The target is a cupin domain-containing protein from an Alphaproteobacteria bacterium.

Target sequence: MKIVRFASASDGGSQFVELDMPIDNASTDAFGNTVRRSAILPAQSTMVTEMPEGFYQDWHPASRRQLLIVLSGTLEVETSDGKKHRCSGGEVFLADDVGGRGHRTRTIGGPARVFFVHLPPEADVGG

Starting binder: GLSPRLRRRLARRAEEIAAEYADSPREAFATIIDYLKEEIGDDLAWTFFRELRDSGDHPGLAPVFEYWNRMYV

In silico complex, binder last:
Amino acid sequence: MKIVRFASASDGGSQFVELDMPIDNASTDAFGNTVRRSAILPAQSTMVTEMPEGFYQDWHPASRRQLLIVLSGTLEVETSDGKKHRCSGGEVFLADDVGGRGHRTRTIGGPARVFFVHLPPEADVGG
Amino acid sequence: GLSPRLRRRLARRAEEIAAEYADSPREAFATIIDYLKEEIGDDLAWTFFRELRDSGDHPGLAPVFEYWNRMYV
Repeated sequence: MKIVRFASASDGGSQFVELDMPIDNASTDAFGNTVRRSAILPAQSTMVTEMPEGFYQDWHPASRRQLLIVLSGTLEVETSDGKKHRCSGGEVFLADDVGGRGHRTRTIGGPARVFFVHLPPEADVGG
Repeated sequence: GLSPRLRRRLARRAEEIAAEYADSPREAFATIIDYLKEEIGDDLAWTFFRELRDSGDHPGLAPVFEYWNRMYV
């Protein structure tokens, strides 16, 4: 599963890093259902935010390492190297630039609803 | 890095600002971040602010840190 990670760069800025979450642990239950799972990730807390149309936050780092699961609307993140990425419903960011120059964030074309999962430092999303 | 003397001055001033704006964590946060940016530049301001939070040594700043943790994406 593709996750759009934005992370601190060694130059003190931010950058997008391609991240693929494996969903390859297959098991079959007593009812004959075969499911595939990712690794189990620890989580500390969750929150939902509704961001209005025209939402904008200028350059800042992530306050916490967290997943942003876009439920509806479109959220755009810009990294300090000038690259941009948009996630819409069903797509996921990982905010991982917890220091340095950070990123910019805005809604595109309307409001957005985002489910946040705060991750402890030991959570391996790419595992 | 920042000298120990400068770090103490910045931390003390951040605590003073938080006390001056005790009824508004939003205004305290904005004022503290702007102060730090003027003193040490944008990149170091955010790094230093995070270090203040993570140190646990500044209980008077707790409402400001909670505001940042909740409101910034």

Nothing here is measured in a lab: the structures and every call on a mutation's effect are computer predictions.

## Mutant 1: W46I

Can isoleucine replace Trp46 in the binder's third helix? W46I is predicted to weaken binding. Tryptophan rests against target His60 and Pro61, whereas the mutant cannot be placed reliably on the target. A short, branched side chain may be unable to cover those rings. The starting binder remains the template.

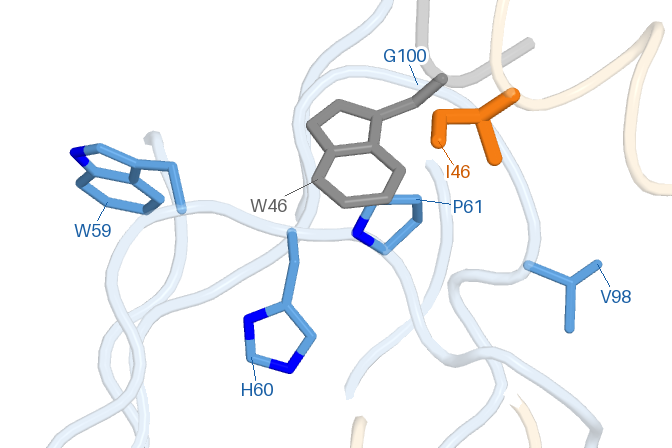
W46I near target Trp59, His60 and Pro61, with the old side chain gray, the new one orange and target residues blue. Throughout, dashed lines are the polar contacts of just the one model drawn; some don't hold up in repeat predictions, and the text doesn't count them.

## Mutant 2: W46Y/R70N

What about tyrosine there, with asparagine replacing Arg70 in the binder's fourth helix? W46Y/R70N scores above the template and replaces it. Tyr46 keeps an aromatic face against target His60 and Pro61. Arg70 only grazes target Met47, while Asn70 hydrogen-bonds to target Arg64. Binder Asp42 and Asn69 also gain contacts. Either mutation could be responsible.

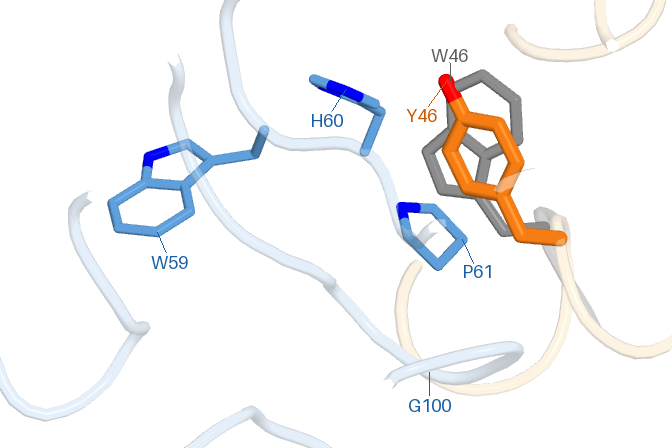
W46Y beside target Trp59, His60 and Pro61.

## Mutant 3: W68Y/N69T

How does the fourth helix respond to W68Y/N69T? The predicted effect is negative. Tyr68 stays against target Ser63 and adds a hydrogen bond to the target's Pro61 backbone, while Thr69 preserves asparagine's contacts. However, binder Asp42 loses its packing against target Arg101, and binder Asn70 its bond to target Arg64. These losses may contribute, though neither mutation can be singled out.

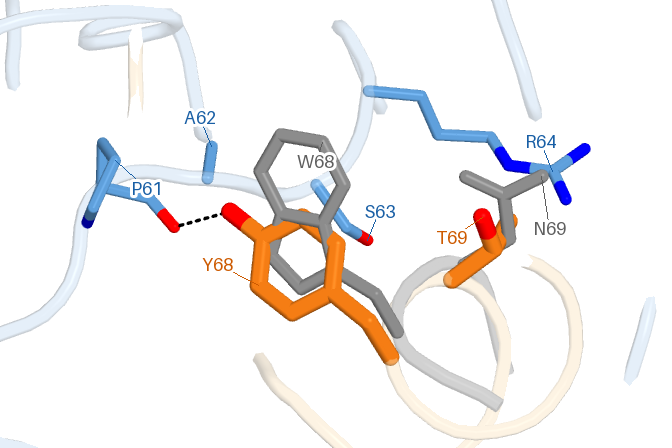
W68Y/N69T along target Pro61 through Arg64.

## Mutant 4: R50I

What if Arg50, in the binder's third helix, becomes hydrophobic? R50I is predicted to strengthen binding and is carried forward. Arginine both touches target Val98 and hydrogen-bonds to its backbone. Isoleucine keeps only the packing, and binder Trp68 gains contact with target Pro61. A compact nonpolar neighbor probably suits valine better than a long, charged one.

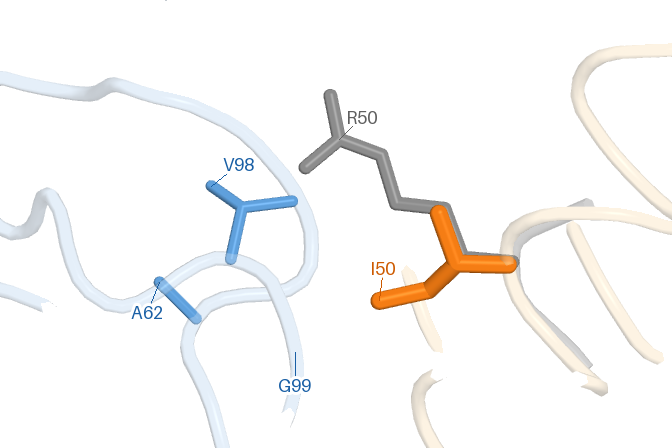
R50I with target Ala62, Val98 and Gly99.

## Mutant 5: Y72A

Does the binder's terminal loop need the ring of Tyr72? Y72A leaves predicted binding about the same, so the template stays. Tyrosine lies against target Gln57 and His60, which alanine hardly reaches. A visible contact can apparently contribute little overall.

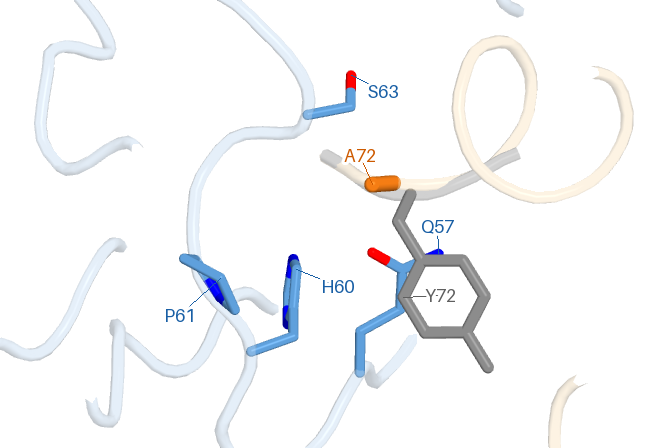
Y72A near target Gln57, His60, Pro61 and Ser63.

## Mutant 6: W68F/N69D/Y72A/V73A

What happens when W68F/N69D/Y72A/V73A alters the fourth helix and terminal loop together? The combination is predicted to boost binding and becomes the template. Phe68 retains tryptophan's contact with target Ser63 but gives up target Pro61 and Ala62. Asp69 trades asparagine's backbone hydrogen bond with target Arg64 for a salt bridge, and Ala72 again makes little contact.

Ala73 loses valine's packing against target Met51 and Thr105. It still touches target Phe116, and its backbone keeps hydrogen bonds to target Gln57, His60, His103 and Thr105. The new charge pair is a plausible source of the gain, but this mutant does not isolate it.

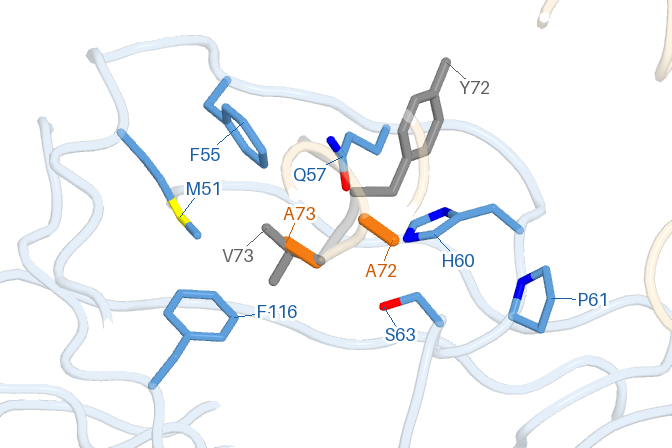
Y72A/V73A among target Met51, Gln57, His60 and Phe116.

## Mutant 7: D42P

Would a rigid proline matter in the binder loop before the third helix? D42P scores about level with the template and is not kept. Aspartate and proline both lean against target Arg101, suggesting that this contact does not require a negative charge.

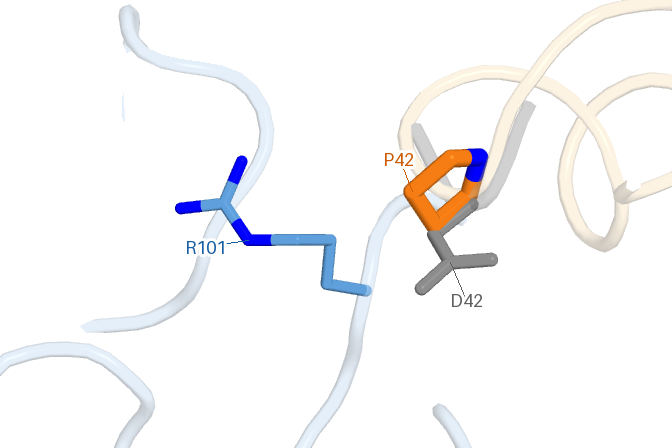
D42P beside target Arg101.

## Mutant 8: D69R

What does reversing the charge of binder Asp69 do? D69R is predicted to weaken binding sharply. Arginine still touches target Arg64, but the salt bridge gives way to two neighboring positive charges. Replacing attraction with repulsion likely explains the large drop.

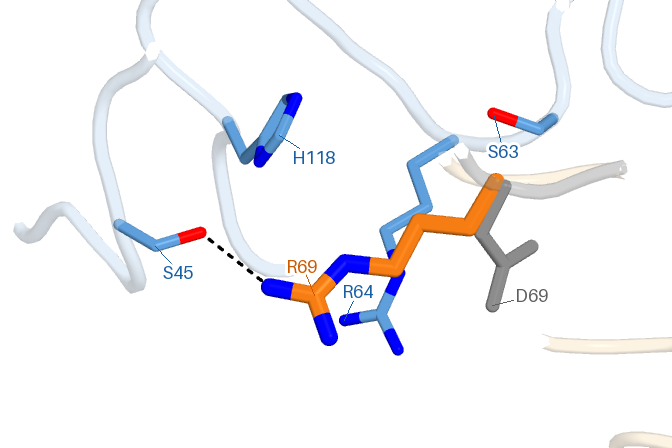
D69R near target Ser63, Arg64 and His118.

## Mutant 9: A72S

What does a hydroxyl do at binder position 72? The predicted effect of A72S is neutral, and alanine stays. Where alanine merely brushes the surface, serine sits against target Ser63 and hydrogen-bonds to the backbones of target Pro61 and Ser63. These bonds may only repay the cost of taking the hydroxyl out of water.

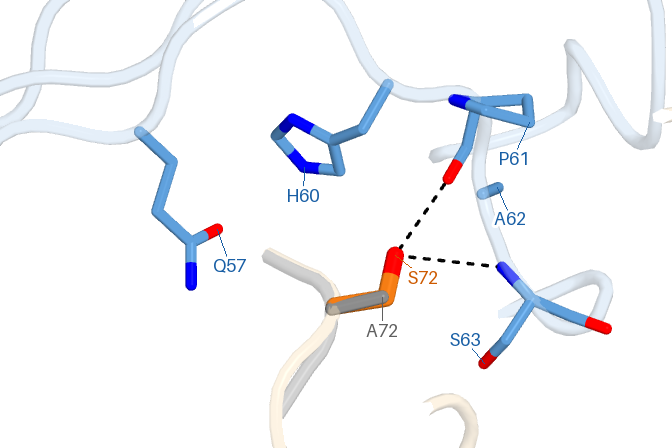
A72S alongside target His60, Pro61 and Ser63.

## Mutant 10: D43S/A72G

Can two binder loop residues, Asp43 and Ala72, be trimmed? D43S/A72G scores below the template. Ser43 offers target Arg101 a hydrogen bond in place of aspartate's salt bridge and packing. Gly72 touches little, like alanine, but neighboring Ala73 loses its backbone bond to target Gln57. The missing charge, a more flexible tail, or both could be at fault.

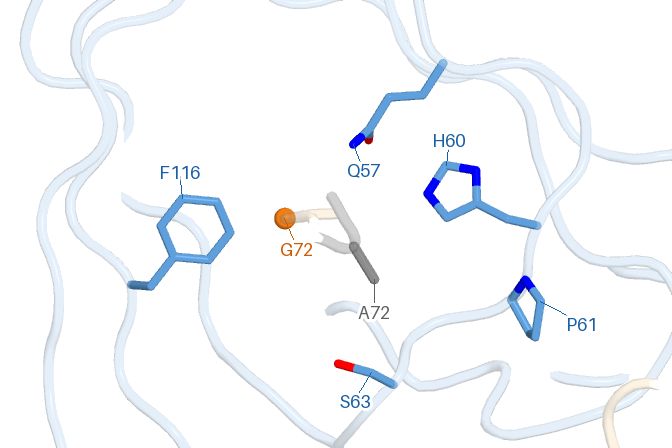
A72G with target Gln57, His60 and Phe116.

## Mutant 11: D43E

Suppose binder position 43 keeps its charge but grows longer: what then? D43E makes little difference to predicted binding and is set aside. Glutamate only skims target Arg101, losing aspartate's salt bridge. That particular bridge therefore seems dispensable, although a nearby negative charge might still help.

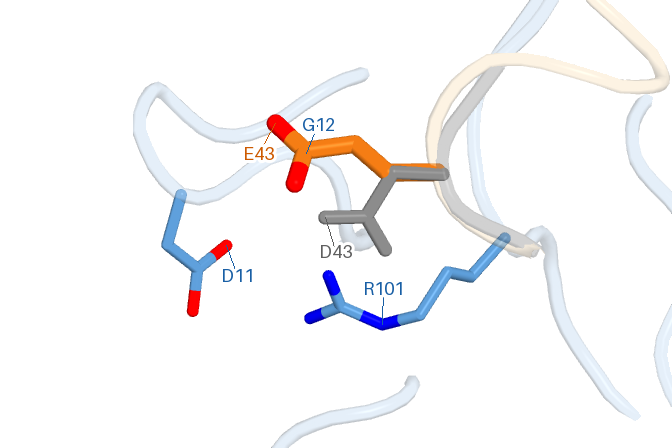
D43E near target Asp11, Gly12 and Arg101.

## Mutant 12: F68A

Can alanine stand in for Phe68 in the binder's fourth helix? F68A is predicted to diminish binding greatly. The phenyl ring presses against target Ser63, and alanine scarcely reaches it. The ring probably fills space against this target loop, and it may also steady the binder's helix.

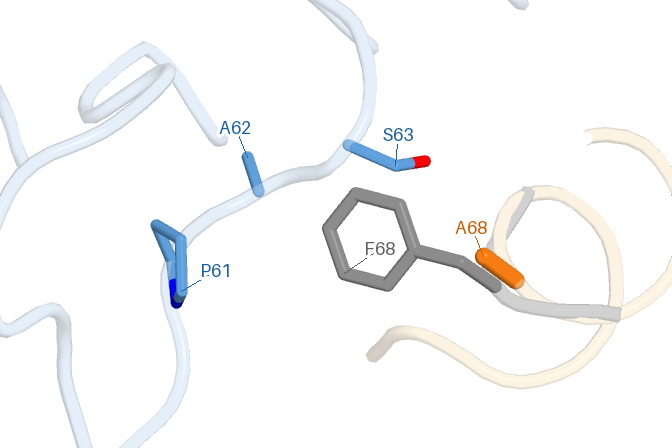
F68A facing target Pro61, Ala62 and Ser63.

## Mutant 13: T47E/R53L

How does the third helix take T47E/R53L? This mutant scores far below the template. Binder Thr47 and Arg53 hydrogen-bond to the target backbone at Gly100 and Ser63, respectively. Glu47 makes only glancing contact, and Leu53 has no consistent partner. Losing these bonds appears to outweigh any relief from removing a positive charge near target Arg64, though each mutation's share is unknown.

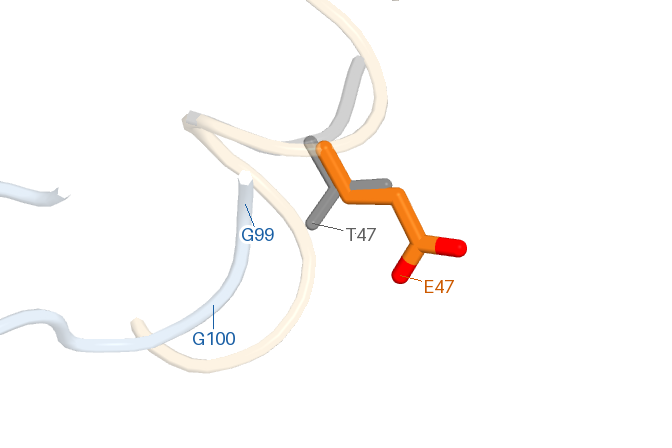
T47E beside target Gly99 and Gly100.

## Mutant 14: D42Q

Does a neutral amide behave differently from binder Asp42? With D42Q, predicted binding is essentially unchanged, and the template stands. Glutamine meets target Arg101 as aspartate and proline do, so the position looks tolerant.

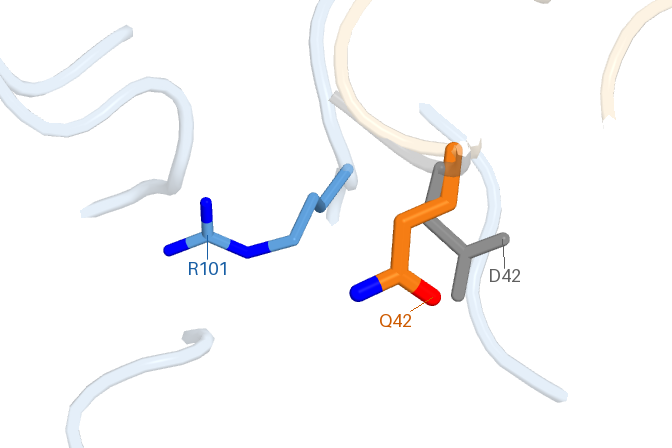
D42Q next to target Arg101.

## Mutant 15: I50R

What if binder position 50 returns to arginine? The predicted effect of I50R is strongly negative. Isoleucine nestles against target Val98, but the mutant's placement is too uncertain for its contacts to be read. The starting binder does accommodate arginine, so context seems to matter, yet both comparisons favor isoleucine.

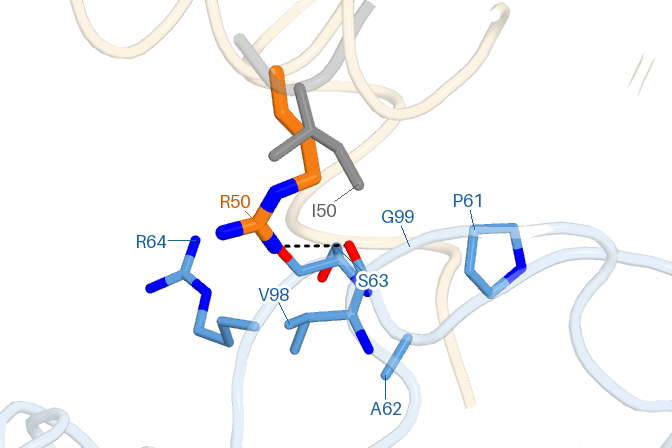
I50R with target Ala62, Arg64 and Val98.

## Mutant 16: N70I

How does isoleucine compare with Asn70 in the binder's fourth helix? N70I is predicted to strengthen binding and joins the template. By now Asn70 no longer bonds to target Arg64, and both asparagine and isoleucine only graze target Met47. Binder Arg53 gains packing against target Arg64, but that also happens with F68A, so the contacts do not explain the result. Isoleucine may simply suit a helix better.

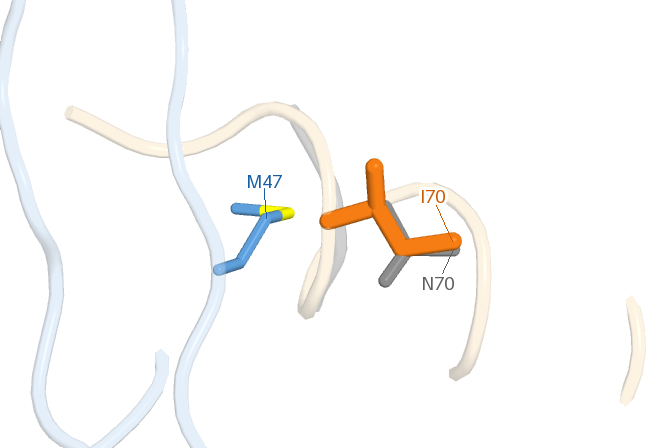
N70I near target Met47.

## Mutant 17: I70Y/A73L

What do larger side chains do at binder positions 70 and 73? I70Y/A73L is predicted to diminish binding. Tyr70 makes fuller contact with target Met47, and Leu73 adds packing against target Met51, Phe55 and Gln57. However, the terminal backbone loses its hydrogen bond to target His103. Extra bulk may shift the tail out of position, though the two mutations are not tested separately.

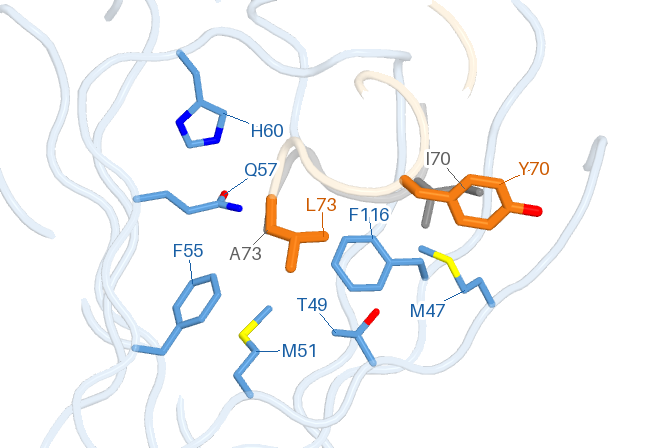
I70Y/A73L among target Met47, Met51, Phe55 and Phe116.

## What the target wants

The best design carries W46Y/R50I/W68F/N69D/R70I/Y72A/V73A and is predicted to bind far better than the starting binder, with a confidently modelled interface.

Final binder: GLSPRLRRRLARRAEEIAAEYADSPREAFATIIDYLKEEIGDDLAYTFFIELRDSGDHPGLAPVFEYFDIMAA

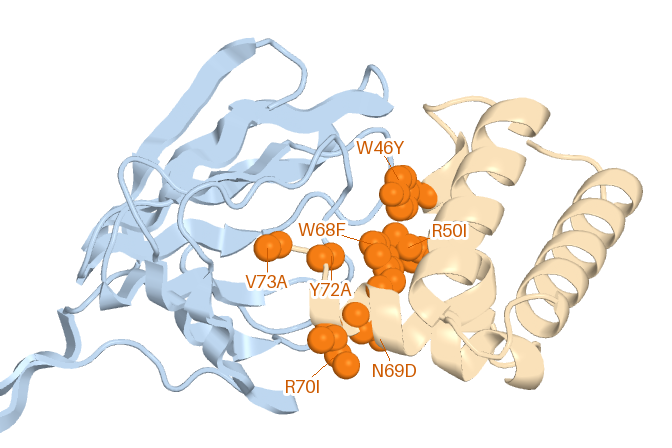
The final complex, with the target pale blue, the binder pale orange and side chains that differ from the start as orange spheres.

The predictions favor a binder that grips two target loops, His60 to Arg64 and Val98 to Arg101. On the binder's third helix, that means an aromatic ring at 46 against target His60 and Pro61, and a compact hydrophobic residue at 50 against target Val98. Binder Thr47 and Arg53, tested only as a pair, are worth keeping for their bonds to the target backbone.

On the fourth helix, the predictions favor a ring at 68 against target Ser63 and an acid at 69 opposite target Arg64, with isoleucine at 70 for less clear reasons. At the binder's terminus, a small Ala73 suffices, its backbone bonding to target Gln57, His60, His103 and Thr105.

Binder positions 42 and 72 tolerate several side chains, and 43 accepts either acid. The changes to avoid, by these predictions, are removing the rings at 46 or 68, placing arginine at 50 or 69, and reshaping the tail in ways that cost backbone hydrogen bonds.